# Mutating a minibinder against an adenine-specific DNA methyltransferase

The starting design is a helical minibinder of 80 residues: MKRELKNEAVDAFLEFLMLSRKTKDRELRKKLKKAFRQAIKILKEIRKGGNGGEFSRSTLRKILSEFRSIVREIRAELKQ

Its target is an adenine-specific DNA methyltransferase from the spotted fever group, possibly a single domain of it: MSLEAEMMHKDLLKDYIIVKGSYGANVAALSYDSLLPRYLRITDIDEQVNLINHNAKSINLSDAKSYYLEKGDIVFARTGSVGKTYLHKSNEVIAYASYLIRFRPNQKIILPEYLFLFTQSNEYRIWITKILRSGVQSNINAEEYSNLPILIPPLPEQTIANILRM

In silico complex, binder last:
Amino acid sequence: MSLEAEMMHKDLLKDYIIVKGSYGANVAALSYDSLLPRYLRITDIDEQVNLINHNAKSINLSDAKSYYLEKGDIVFARTGSVGKTYLHKSNEVIAYASYLIRFRPNQKIILPEYLFLFTQSNEYRIWITKILRSGVQSNINAEEYSNLPILIPPLPEQTIANILRM
Amino acid sequence: MKRELKNEAVDAFLEFLMLSRKTKDRELRKKLKKAFRQAIKILKEIRKGGNGGEFSRSTLRKILSEFRSIVREIRAELKQ
């Protein structure tokens, strides 16, 4: 047992999700059309986790099936800006692209806002760097993300994430 | 400017969660909890008051500096 394991308790992301990590749709983006679902790519997310609307793209209804985000879903970039995340909280109809991996937190035991806040931390950035270095790789796959170590406090303490998000 | 304070508060929150459960020194744990709760209180007032502003942000910086000092002491204890 390592000293770090004895000093703090960390669980793995995979133990706190109800839908395991899933890759997005692998189709070309269409020009924006307000009658179609939005097609989310990692380049559409700024550093403050806001969607960048002036470059929005669309996806055909038939291609979007199975890739819609639900409120509370968190997507992780597997390539490009590896480690970047987006928390879906709006009513906008969005399907996610294949360079993103969607996890669906079990909101009974982890708040999506808490998980998202953790992905904005130094501890998370250190883990990202470590995975990339030790694997001599430029991507992080769904299985690797599912093994992300996170500290899971009781739900009342997790709600502090809502204060810090502002 | 506010972004830097928010980032410090986020990291302080995670350190609070980890270290408040791990430290064996009850006085340091109490000091850590007190400093963190005061930081959260000031953050809530900054959000409500809008721009109350530089005085409250100065107070928050002092509290977070004290928090980091307490964290340093706890980490030294745990490395023993």
């Amino acid at each position: 047992m390592s000293l770090e394991a004895e000093m703090m308790h960390k669980d793995l992301l995979k133990d706190y999700i109800i839908v395991k990590g899933s890759y997005g749709a692998n189709v070309a983006a269409l020009s924006y059309d307000s009658l179609l679902p939005r097609y989310l790519r990692i380049t559409d997310i700024d550093e403050q986790v806001n969607l960048i609307n002036h470059n929005a793209k669309s996806i055909n209804l038939s291609d979007a099936k199975s890739y819609y985000l639900e409120k509370g879903d968190i997507v992780f970039a597997r390539t490009g800006s590896v480690g970047k995340t987006y928390l879906h909280k709006s009513n906008e109809v969005i399907a996610y692209a294949s360079y993103l991996i969607r996890f669906r937190p079990n909101q009974k035991i982890i708040l999506p806002e808490y998980l998202f806040l953790f992905t904005q931390s130094n501890e998370y950035r250190i883990w990202i760097t470590k995975i990339l270095r030790s694997g001599v790789q430029s991507n992080i796959n769904a299985e690797e993300y599912s093994n992300l170590p996170i500290l899971i406090p009781p739900l009342p303490e997790q709600t502090i994430a809502n204060i810090l998000r502002m | 400017m506010k972004r830097e304070l928010k980032n410090e508060a986020v990291d302080a929150f995670l350190e609070f969660l980890m270290l408040s459960r791990k430290t064996k020194d009850r006085e340091l744990r109490k000091k850590l909890k007190k400093a963190f709760r005061q930081a959260i209180k000031i953050l809530k007032e900054i959000r409500k008051g809008g721009n109350g502003g530089e005085f409250s942000r100065s107070t928050l910086r002092k509290i977070l500096s004290e928090f980091r000092s307490i964290v340093r002491e706890i980490r030294a204890e745990l490395k023993q």

All structures and binding outcomes here are computed predictions, not assay results. Residues numbered above 100 are the target's; the others are the binder's unless labelled otherwise.

Binder helix 1 lays V10, F13, L14 and L17 across a hydrophobic patch that includes target Y114, L117, F118, I160 and L164. Alongside, D11 hydrogen-bonds to the N122 backbone and R21 forms a salt bridge with E157. From helix 2, F36 meets I160, K44 meets I163 and R47 meets M166. Each step mutates the working design, the best so far.

## Step 1: D11N and R21W

This pair seems to diminish predicted affinity. On helix 1, D11N neutralizes the side chain bonded to N122, while R21W replaces the partner of E157 with a bulky ring. The mutant cannot be placed reliably on the target, so its contacts are unknown. Losing either charge might matter, and both mutations are dropped.

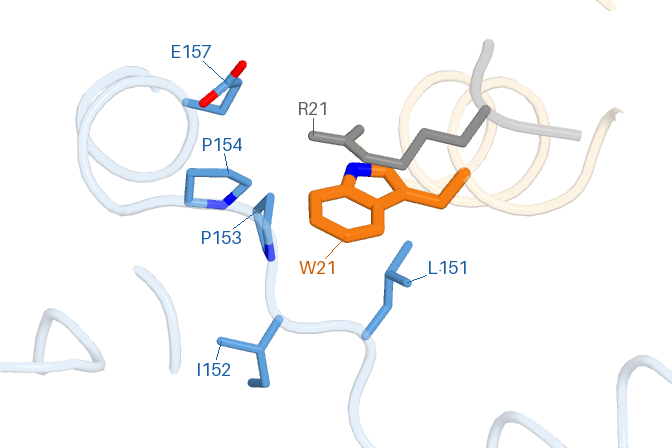
R21W near target L151, P153 and E157, with the old side chain gray, the new one orange and target residues blue. Dashes in these pictures mark polar contacts in a single prediction; the description keeps to bonds found in a majority of the models.

## Step 2: N7Q and D11E

Together these appear beneficial to predicted binding. N7, on helix 1, has no stable partner, but Q7 hydrogen-bonds to the Q120 backbone. E11 preserves the N122 contacts, while L14 loses Y114. Glutamine's extra reach is a plausible cause, though neither mutation is tested alone. Both enter the working design.

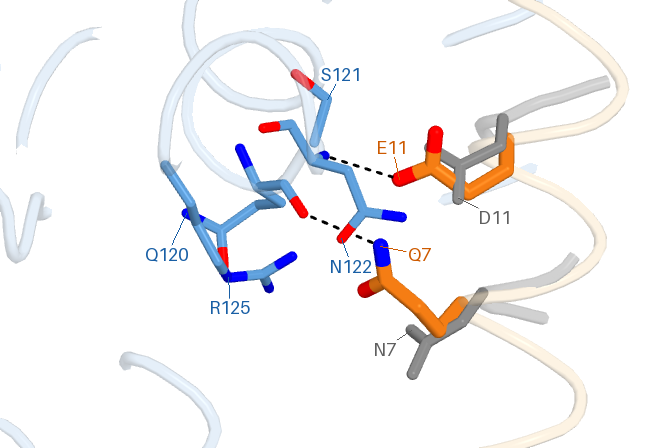
N7Q and D11E beside target Q120, S121, N122 and R125.

## Step 3: K6F and F16S

According to the structural model, these helix 1 mutations decrease binding. K6 rests against R165, whereas F6 meets L117, Q120 and L164. The binder shifts, and K44 leaves I163. Position 16 holds no lasting contact in either form. The new aromatic packing brings no net benefit in this pair, which is discarded.

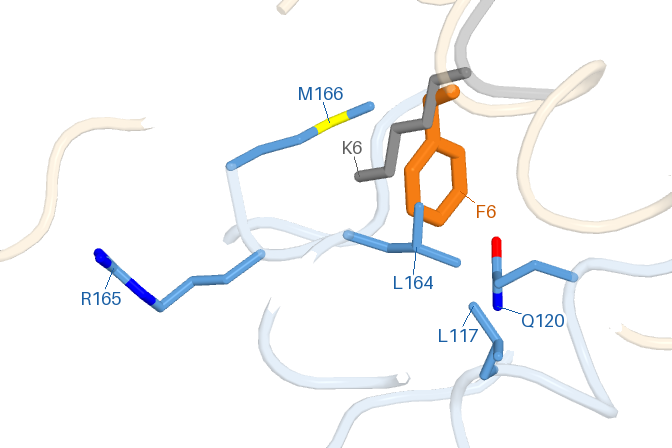
K6F among target L117, Q120, L164 and R165.

## Step 4: K33R and R47D

With these helix 2 mutations, the binder is predicted to bind more weakly than the working design. Position 33 stays unengaged. D47 trades arginine's packing against M166 for a salt bridge with R165, and L43 gains L164. Complementary charge may be worth less here than a long side chain lying against the target. Neither mutation is kept.

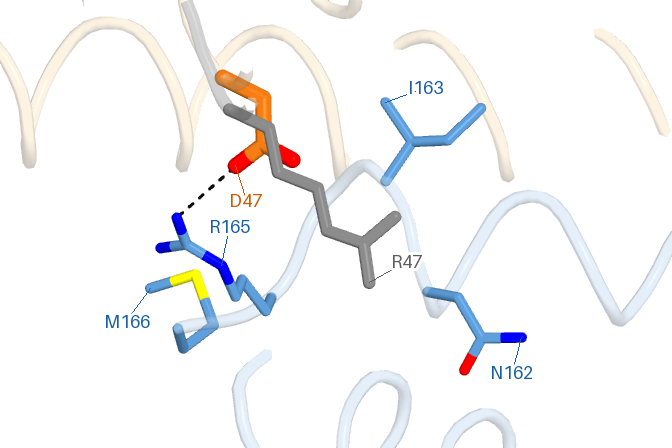
R47D near target I163, R165 and M166.

## Step 5: F16M and S20A

These mutations seem to lower computed affinity. Neither helix 1 position engages the target steadily, before or after, and elsewhere E11 gains S121 and L14 regains Y114. The contacts do not explain the loss. The working design stands.

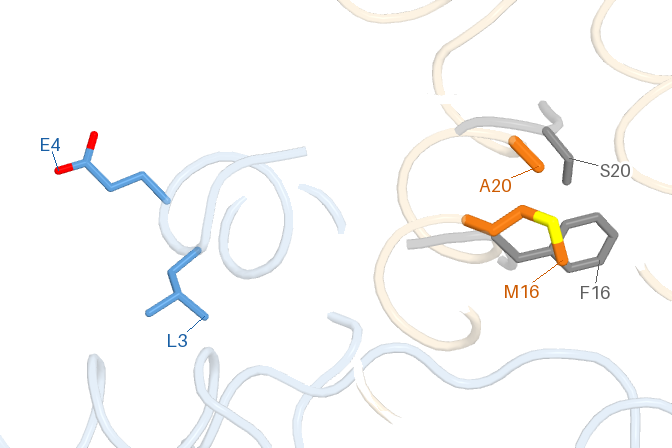
F16M and S20A with target L3 and E4.

## Step 6: R3P

R3P appears inconsequential for predicted binding. R3 only grazes target E47 and Q48, and proline makes no persistent contact. Proline usually disrupts helices but is often tolerated in their first turn, which may apply at the start of helix 1. R3 stays.

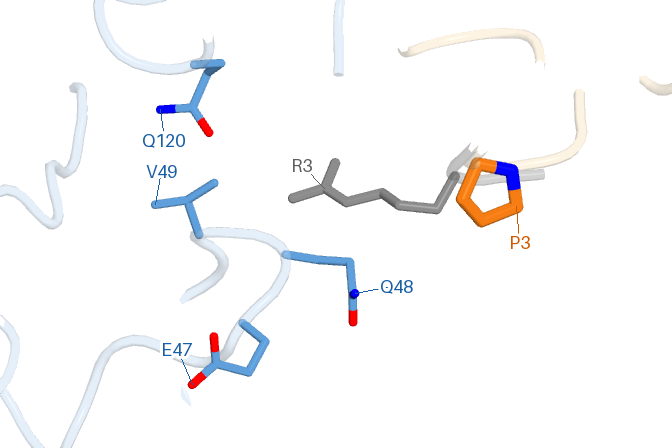
R3P near target E47, Q48 and Q120.

## Step 7: F16G

In the model, F16G decreases binding. Neither residue has a steady target partner, but F13 loses Y114 and L117, even as K6 bonds to the L164 backbone and E11 pairs with R125. Every variant replacing F16 has fared worse, suggesting that its ring supports the binder's fold or the placement of helix 1. F16 is retained.

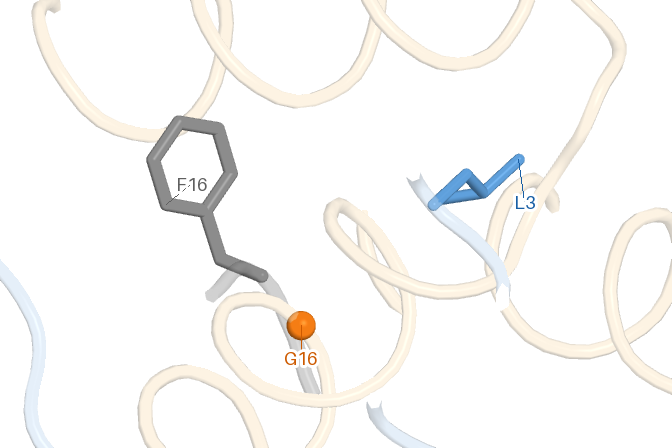
F16G with target L3.

## Step 8: E11D and L14F

This variant is expected to bind more strongly than the working design. L14 only brushes Y114, L117, F118 and S121, whereas F14 packs against them all, probably because its broad ring better fills this partly aromatic site. The restored D11 keeps its N122 contacts and adds a salt bridge with R125. V10 gains S121, while L17 loses E157 and F36 loses I160. Either mutation could contribute, and both are carried forward.

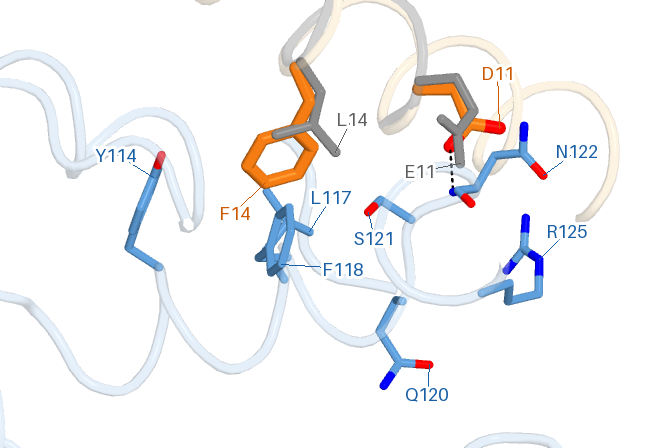
L14F and E11D with target Y114, L117, F118, N122 and R125.

## Step 9: L43F

L43F seems to diminish predicted affinity sharply. On helix 2, L43 lies at the edge of contact with I163 and L164, while F43 packs against both and I160. Added contact does not account for a loss; perhaps the rigid ring crowds the place where helix 2 must settle. The mutation is rejected.

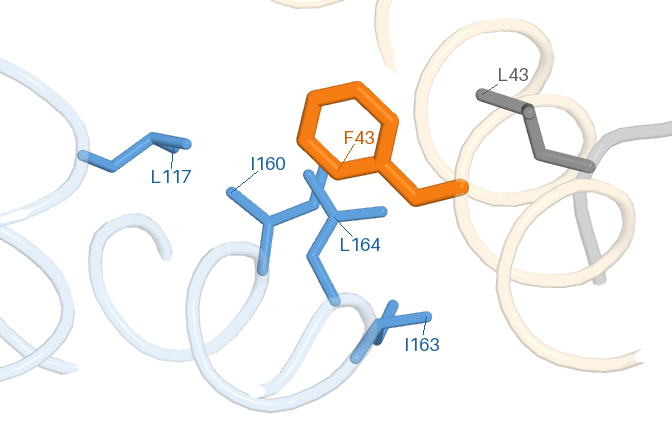
L43F beside target I160, I163 and L164.

## Step 10: F14L and R21H

The pair appears highly detrimental to modelled binding. Leucine at 14 retains Y114, F118 and S121 but loses L117. R21 lies against L151 in the working design, whereas the shorter histidine finds no stable partner. F36 regains I160. The result fits a preference for phenylalanine at 14 and arginine at 21, without separating them, and both stay.

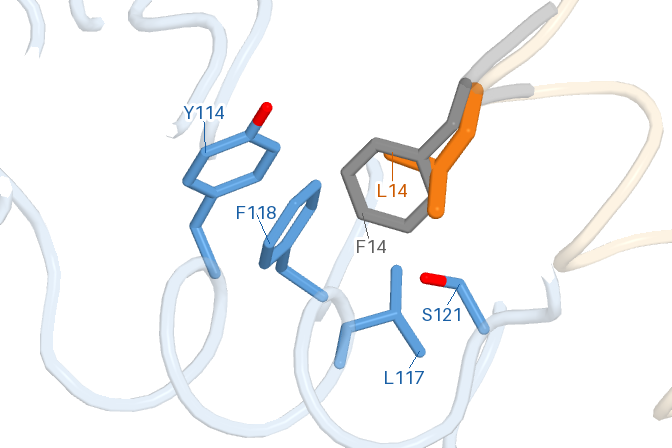
F14L against target Y114, L117, F118 and S121.

## Step 11: K6I and Q7T

According to the structural model, these leave binding essentially unaffected. I6 contacts M166 as lysine does. T7 gives up the Q120 hydrogen bond and merely skims R125 and M166. New helix 2 packing, I40 with I163 and R47 with R165, may compensate. The working design keeps K6 and Q7.

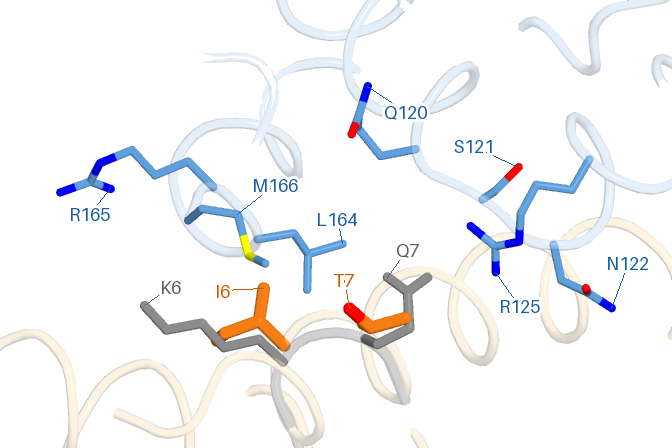
K6I and Q7T near target Q120, R125 and M166.

## Step 12: L17M

The L17M binder is predicted to bind about as strongly as the working design. This helix 1 position keeps P153 and exchanges Y114 for L151, while F13 loses L117. Either medium-sized hydrophobic side chain apparently suits the site. L17 remains.

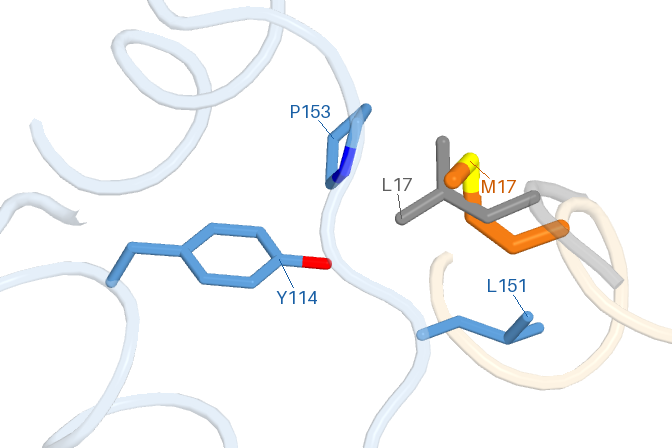
L17M with target Y114, L151 and P153.

## Step 13: L43T

L43T seems to enhance predicted affinity. Where leucine makes only glancing contact with I163 and L164, threonine sits against I163. Its neighbours engage too: F36 recovers I160, and I40 meets I163 and L164. Considering the loss with phenylalanine, a smaller residue here probably lets helix 2 seat more closely. T43 joins the working design.

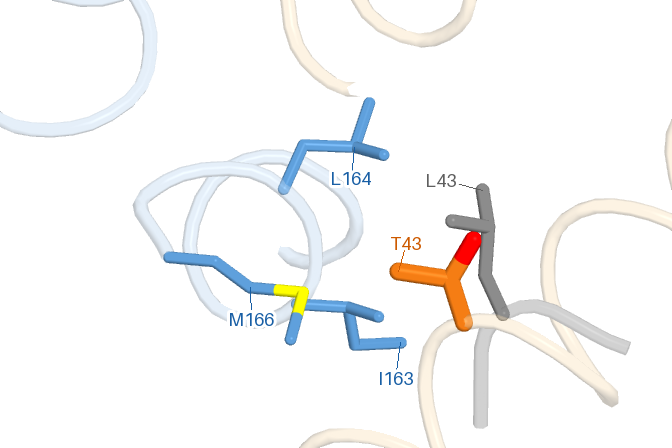
L43T beside target I163, L164 and M166.

## Step 14: F36Y and K44R

These helix 2 mutations appear very damaging to predicted binding. Y36 abandons phenylalanine's contact with I160 and scarcely reaches E157, while R44 loses lysine's contact with I163. Although V10 gains L164, F13, L17 and I40 each lose packing. The added hydroxyl may suit this nonpolar surface poorly, but the broader arginine tip could also be responsible. Both are dropped.

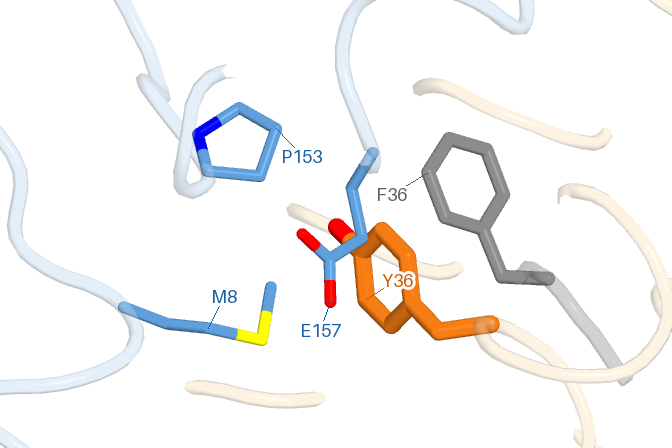
F36Y with target M8, P153 and E157, the old binder overlaid on the new pose.

## Step 15: F36W and I46Y

In the model, these greatly decrease binding. W36 still meets I160, and Y46 reaches M166 from a previously unengaged helix 2 position. However, the binder moves, and I40 loses I163 and L164. As proposed at position 43, extra bulk may lever the helix away. Neither is adopted.

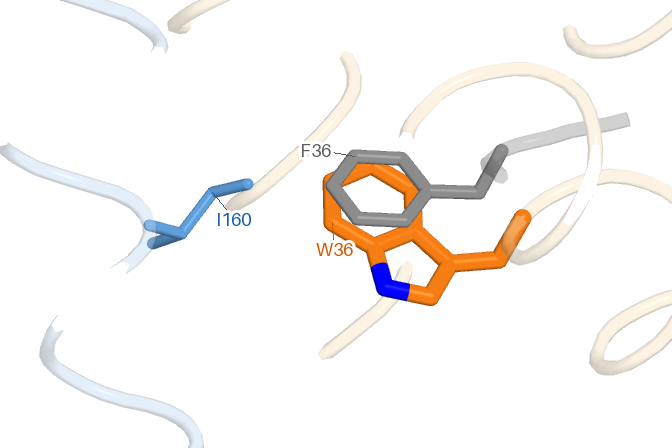
F36W beside target I160.

## Step 16: R47K and L78I

This variant is expected to bind about as well as the working design. R47 lies along I163 and M166, close to the similarly positive R165. K47 keeps that packing and hydrogen-bonds to the N162 and I163 backbones, so the long stem they share may matter more than the tip. Position 78, on helix 3, remains outside the interface. The working design is unchanged.

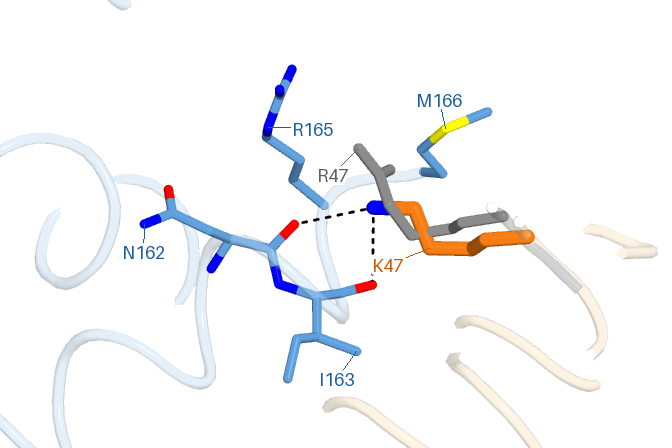
R47K among target N162, I163, R165 and M166.

## The resulting design

The best design comes from step 13 and differs from the start by N7Q, L14F and L43T. Its predicted binding is far better than the starting design's, and its interface is modelled with confidence.

Its sequence is: MKRELKQEAVDAFFEFLMLSRKTKDRELRKKLKKAFRQAIKITKEIRKGGNGGEFSRSTLRKILSEFRSIVREIRAELKQ

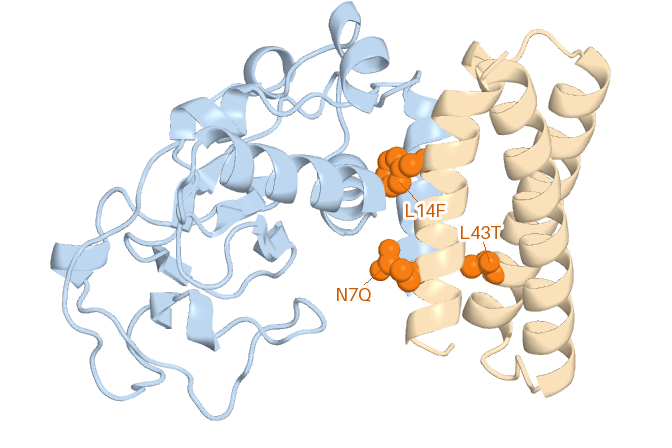
The final complex, with the target pale blue, the binder pale orange and side chains that differ from the start as orange spheres.

## What this target wants from a binder

The predictions favor a hydrophobic face on helix 1: V10, aromatic F13 and F14 against the target's Y114 and L117 region, and leucine or methionine at 17. Polar residues flank it, with an acid at 11 for N122 and R125 and arginine at 21 for E157. Q7 reaches the Q120 backbone, though that bond appears replaceable.

On helix 2, they favor close seating against I160, I163 and L164, with phenylalanine at 36, isoleucine at 40, a small residue such as threonine at 43 and lysine at 44. Either arginine or lysine serves at 47, beside M166.

They argue against extra bulk at 43 and against replacing F16, despite its lack of steady target contact. Paired mutations also caution against enlarging F36, replacing R21 or placing an acid at 47. A new contact is best judged alongside what happens to the packing around it.